Q: The target is the addiction module toxin RelE from an unclassified Nostoc, possibly just one domain of it: MYKIEFSPKAERAFSKLSELVREKITLKIDNLTFDPRPPGVKKLKGGKNQYRIRVENYRILYTIEDSILLILIVDLGDRKEIYKNM

The starting binder is an antibody Fv: VH: EVQLVESGAEVKKPGASVKVSCKASGYNFLLYYIHWVRQAPGQRLEWMGWITINIGKTKYSQKFQDRVTITRDTSASTAYMELSSLRSEDTAIYYCARMGGIVARILGGGSRDRHDYWGQGTLVTVSS VL: QSALTQPASVSGSPGQSITISCTGTSSDVGYIDSLSWFQQHPGKAPKLMLYDVSNRPSGVSSRFSGSKSGNTASLTISGLQAEDEADYYCSSLTDYMVLVFGGGTKLTVL

Where do they meet?

A: On a helical face of the target that includes Phe14, Leu27 and Asp30, and on nearby Met1, Ile4, Phe6 and Phe34. The heavy chain makes most of the contacts, with CDR-H2 around Phe34 and CDR-H3 reaching Phe6 and Phe14. Binder residues carry H: or L: for the heavy or light chain, target residues have no prefix, and numbering is sequential along each chain. All structures here, and all verdicts on whether binding rises, falls or holds, are computed rather than measured.

Q: Could H:N54T+H:L107I cost the binder some of its grip on the target?

A: Yes, the predicted grip loosens. Originally H:Asn54 lies against Leu27 and hydrogen-bonds to Asn31, while H:Leu107 nestles against Phe6, Glu11 and Phe14. The variant has no reliable pose. Both replacements branch close to the backbone and may fit poorly, but their effects cannot be separated.

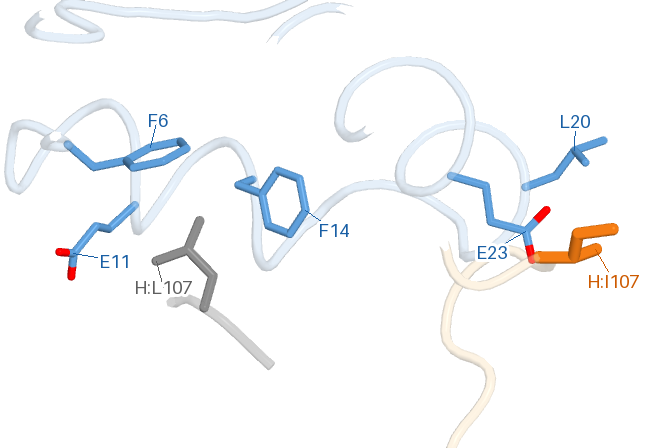
H:L107I near Phe6, Glu11 and Phe14, overlaid on the earlier pose, with the old side chain gray, the new one orange and target residues blue. Each close-up shows one of several predicted models, with close polar atoms joined by dashes; some don't hold up in repeat predictions, and the text doesn't count them.

Q: Is H:V103H something I'd regret ordering, binding-wise?

A: Probably; predicted binding gets worse. H:Val103 in CDR-H3 sits among Phe6, Phe14, Thr26 and Ile29, and its backbone hydrogen-bonds to Asp30. Histidine cannot be placed with confidence, and its larger, polar ring likely suits this mostly hydrophobic pocket badly.

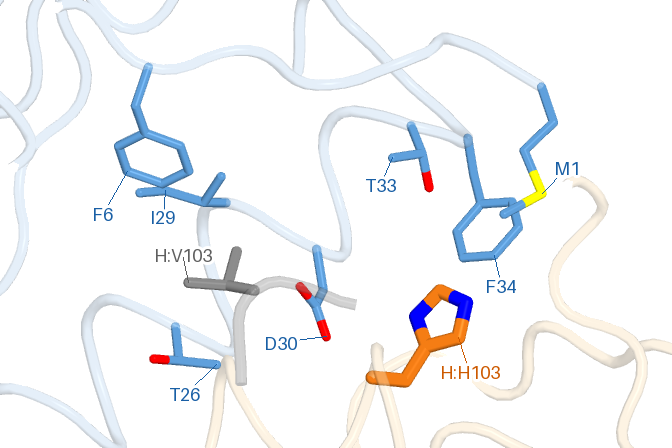
H:V103H near Phe6, Thr26, Ile29 and Asp30, overlaid on the earlier pose.

Q: Describe how the H:L31I+H:I102L variant binds compared with the best design so far.

A: It is predicted to bind about as well, so the starting design stays. In CDR-H1, H:Ile31 keeps the contact with Leu27 and trades Lys24 for Glu23. H:Leu102 retains the backbone hydrogen bond to Asp30 but gives up isoleucine's packing against Met1 and Thr33. A new salt bridge between L:Asp95 and Lys3 may offset that loss.

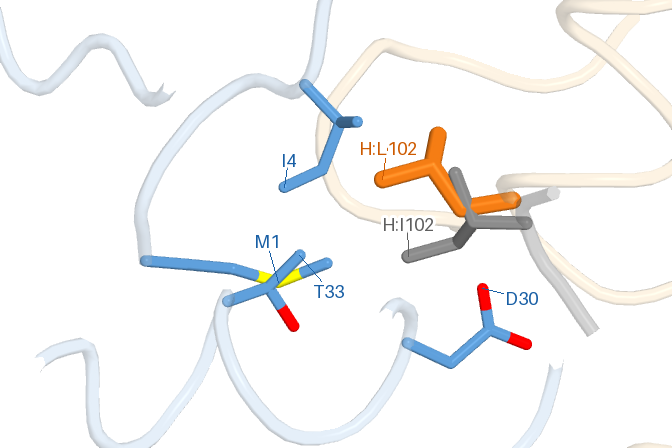
H:I102L beside Met1, Ile4, Asp30 and Thr33.

Q: Does H:I102P leave binding intact?

A: Yes, and it greatly improves predicted binding, making this the best design so far. Proline rests against Asp30 and Thr33, losing isoleucine's Met1 contact and backbone hydrogen bond. Its ring may hold CDR-H3 in a shape that suits the site. Around Glu23, H:Leu31 gains a contact, H:Tyr32 loses a hydrogen bond, and H:Asp113 no longer holds its like charge close by, which could also help.

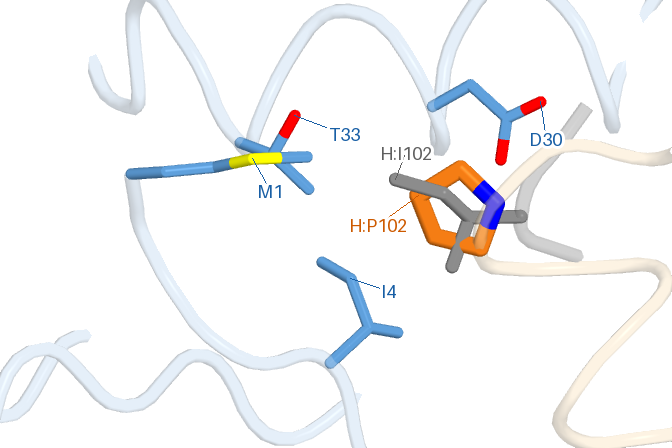
H:I102P beside Met1, Ile4, Asp30 and Thr33.

Q: Could H:G101A+H:R114I weaken the hold on the target?

A: Yes, the modelled hold weakens sharply. H:Gly101 only grazes Asp30, whereas alanine presses against it; H:114 has no lasting target contact as either residue. The pose shifts, bringing H:Tyr33 to Asp30 and L:Met97 to Met1, but H:Pro102 loses its packing and H:Val103 its backbone hydrogen bond. The added methyl may dislodge the loop, though losing the arginine could matter too.

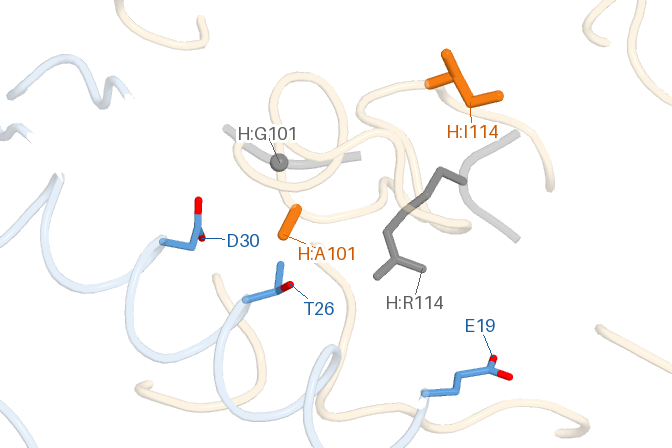
H:G101A+H:R114I with Glu19, Thr26 and Asp30.

Q: Would I regret ordering H:P102A+L:Y96L?

A: Probably; binding is expected to worsen. H:Ala102 exchanges proline's packing on Asp30 and Thr33 for a contact with Ile4 and a backbone hydrogen bond to Asp30. In CDR-L3, leucine meets Met1 as tyrosine did, and elsewhere H:Asn28 gains a hydrogen bond to Glu23. The new bonds may not repay the lost rigidity of proline, but either mutation could be responsible.

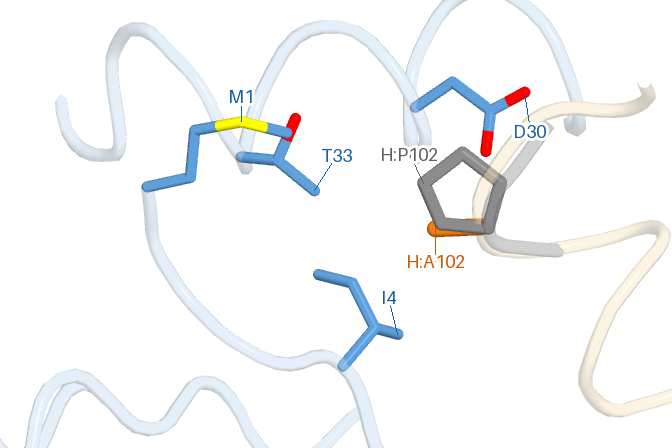
H:P102A beside Met1, Ile4, Asp30 and Thr33.

Q: How does H:I55T+H:P102R compare with the best design so far?

A: It is predicted to bind far more weakly, and no dependable pose emerges. H:Ile55 lies against Asn31 and Phe34, and threonine offers less nonpolar surface there. Arginine might seem a natural partner for Asp30, but it puts a long, flexible chain where a compact ring sat. Both changes are plausible causes.

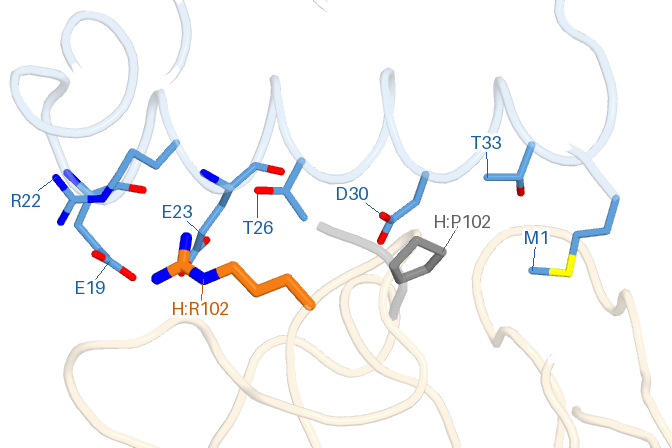
H:P102R near Glu23, Thr26, Asp30 and Thr33, overlaid on the earlier pose.

Q: Does binding survive H:N54S?

A: Yes, the prediction improves, and the mutation joins H:I102P in the best design so far. Asparagine packs against Leu27 and hydrogen-bonds to Asn31, while serine only brushes both. Lighter contact does not explain the gain, though a small, unbranched side chain may let CDR-H2 settle more easily.

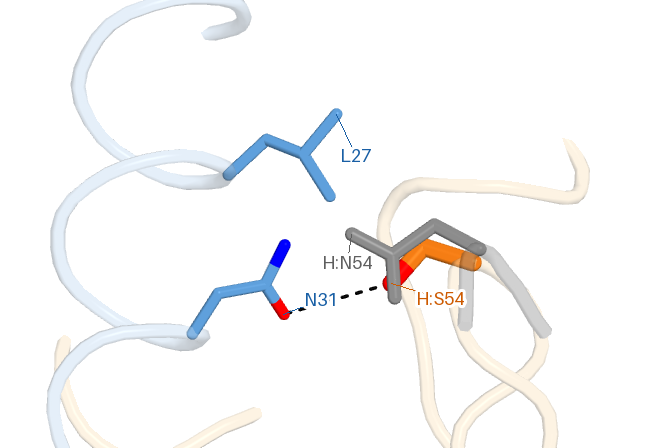
H:N54S beside Leu27 and Asn31.

Q: Could H:T52V+H:I106V cost some grip?

A: Yes, a great deal in the prediction. H:Thr52 sits against Phe34 and H:Ile106 against Ile4, and the variant's placement is too uncertain to give new contacts. One mutation replaces a hydroxyl with a methyl and the other shortens a hydrophobic side chain. This pair alone cannot show which matters.

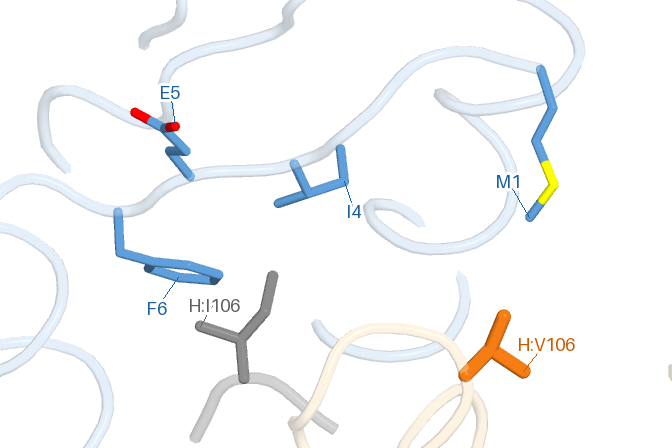
H:I106V near Ile4, Glu5 and Phe6, overlaid on the earlier pose.

Q: Is H:A104Q an order I'd regret?

A: Very likely; computed binding gets much worse, with no trustworthy pose. H:Ala104 has no consistent target contact, but it directly follows H:Val103 in its pocket. Glutamine may need more room than the loop has there, or may alter the loop's shape.

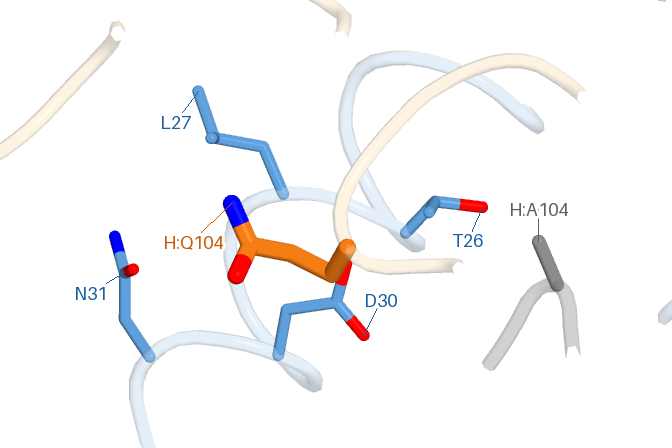
H:A104Q near Thr26, Leu27, Asp30 and Asn31, overlaid on the earlier pose.

Q: Describe how L:Y96D binds relative to the best design so far.

A: Its predicted binding is about the same, and it is not adopted. Aspartate lies against Met1 just as tyrosine does, so that contact apparently needs no aromatic ring.

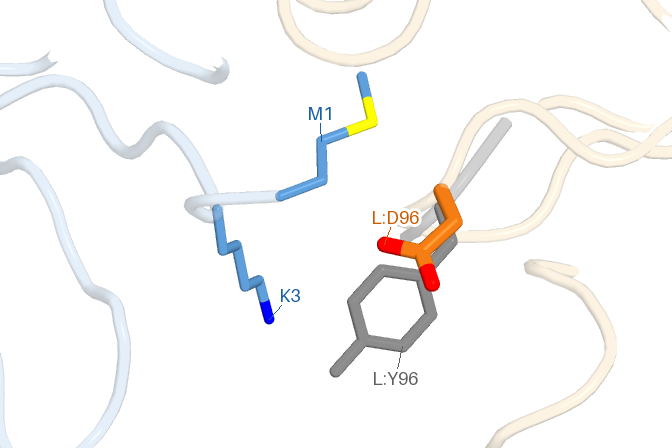
L:Y96D beside Met1 and Lys3.

Q: Does H:T52S leave binding intact?

A: No, it impairs predicted binding. Serine still meets Phe34, but lacks threonine's methyl group and probably covers the ring less well. Since the valine-containing variant also fared poorly, methyl and hydroxyl may both be useful, although that variant had a second mutation.

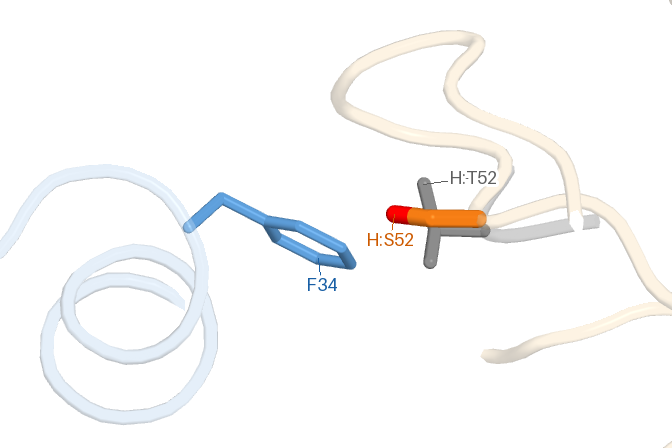
H:T52S beside Phe34.

Q: Could H:P102H+L:M97F loosen the binder's grip?

A: Yes, the predicted grip loosens severely, and the pose becomes uncertain. Histidine replaces the proline lying on Asp30 and Thr33, while phenylalanine replaces a methionine that just skims Met1. Crowding or a less constrained CDR-H3 could explain it. Every variant that replaces H:Pro102 has done worse, though always with another mutation alongside.

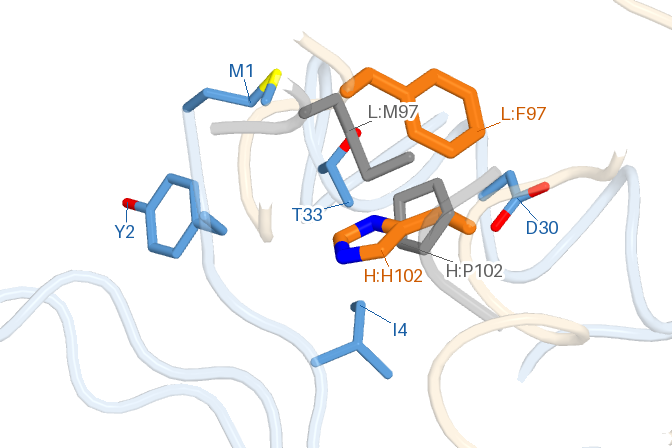
H:P102H+L:M97F with Met1, Tyr2, Ile4, Asp30 and Thr33.

Q: Would ordering L:Y96F be a mistake, binding-wise?

A: Probably; modelled binding declines. Phenylalanine keeps tyrosine's contact with Met1, so the contacts offer no explanation. As aspartate is tolerated, some polarity may be helpful at this position.

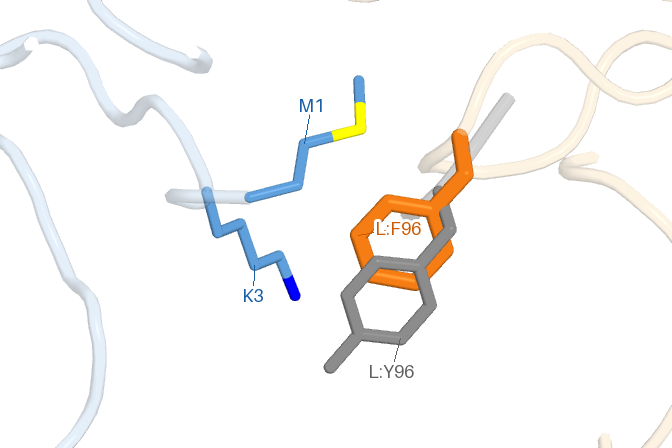
L:Y96F beside Met1 and Lys3.

Q: How does H:M99T+H:I106V bind next to the best design so far?

A: It is predicted to bind more tightly, and both mutations are carried forward. H:99, at the base of CDR-H3, makes no persistent target contact before or after. H:Val106 only lightly touches Ile4 and Phe6, where isoleucine packed against Ile4. The gain may come from how the loop sits, and neither mutation can take sole credit. Valine is evidently acceptable here, which casts suspicion on H:T52V in the earlier pair.

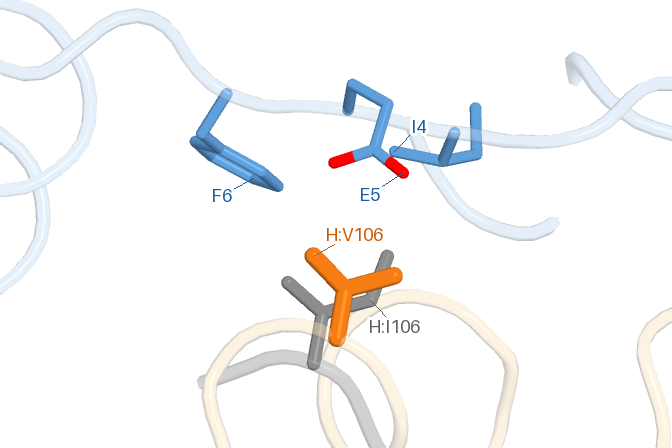
H:I106V beside Ile4, Glu5 and Phe6.

Q: Does L:Y96W preserve binding?

A: Yes, predicted binding is essentially untouched, and tyrosine stays. By now L:Tyr96 only grazes Met1, whereas tryptophan lies firmly against it. More contact with the target's first residue seems to bring little benefit.

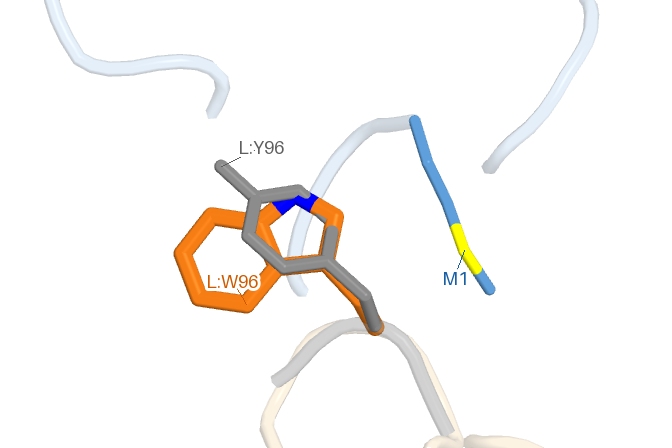
L:Y96W beside Met1.

Q: Could H:L30I+H:G100P cost the binder its grip?

A: Yes, the computed grip is much weaker. H:Leu30 brushes Leu27, while isoleucine packs against Glu23; H:100 makes no regular target contact either way. H:Leu31 loses both Glu23 and Leu27, and H:Ser54 switches its hydrogen bond, by now made to Asn31, over to Asp30. New contacts of H:Ile55 with Leu27 and H:Val106 with Phe6 do not compensate. Proline may forbid a backbone shape that glycine allows, though the CDR-H1 change could equally contribute.

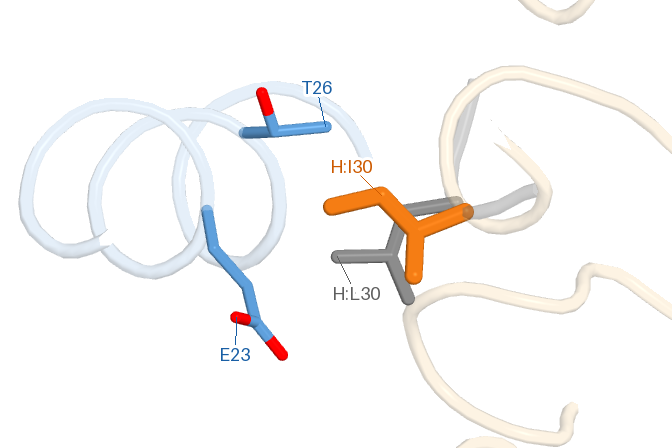
H:L30I beside Glu23 and Thr26, with the earlier binder overlaid on the new pose.

Q: Which design is best overall?

A: The one carrying H:N54S+H:M99T+H:I102P+H:I106V, with the light chain unchanged. It has a confidently modelled interface and is predicted to bind far better than the starting design: VH: EVQLVESGAEVKKPGASVKVSCKASGYNFLLYYIHWVRQAPGQRLEWMGWITISIGKTKYSQKFQDRVTITRDTSASTAYMELSSLRSEDTAIYYCARTGGPVARVLGGGSRDRHDYWGQGTLVTVSS VL: QSALTQPASVSGSPGQSITISCTGTSSDVGYIDSLSWFQQHPGKAPKLMLYDVSNRPSGVSSRFSGSKSGNTASLTISGLQAEDEADYYCSSLTDYMVLVFGGGTKLTVL

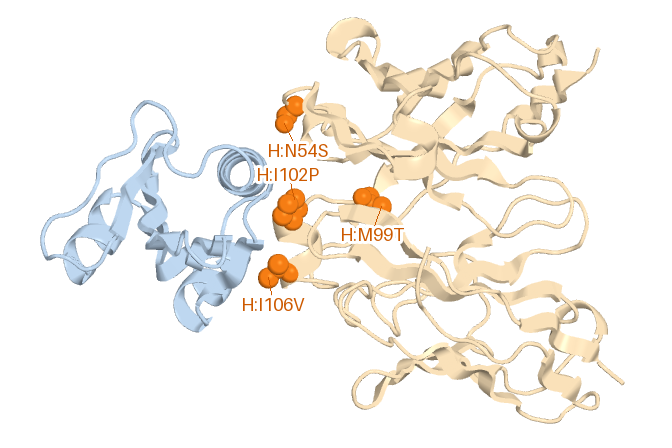
The whole final complex, with the target pale blue, the binder pale orange and side chains that differ from the start as orange spheres.

Q: What does this target want from a binder?

A: The predictions favor a closely fitting CDR-H3. H:Val103 supplies a small hydrophobic side chain among Phe6, Phe14, Thr26 and Ile29, plus a backbone hydrogen bond to Asp30, and H:Leu107 covers Phe6, Glu11 and Phe14. A compact, rigid proline at H:102, against Asp30 and Thr33, gives the largest gain. Threonine at H:99 and valine at H:106 are favored as a pair.

In CDR-H2, they favor surrounding Phe34 with H:Trp50, H:Thr52, H:Ile55 and H:Lys57, with a small polar serine at H:54 bonding to Asn31. Aliphatic H:Leu31 against Glu23 and Leu27, and L:Asp95 against Lys3, complete the interface. L:96 accepts tyrosine, aspartate or tryptophan, but does less well with phenylalanine.

The predictions argue against histidine at H:103, glutamine at H:104 and serine at H:52. On the weaker evidence of paired mutations, they also discourage bulky residues at H:102 and replacing H:Gly100 or H:Gly101. Preserving the shape of the loops appears to matter more than adding contacts.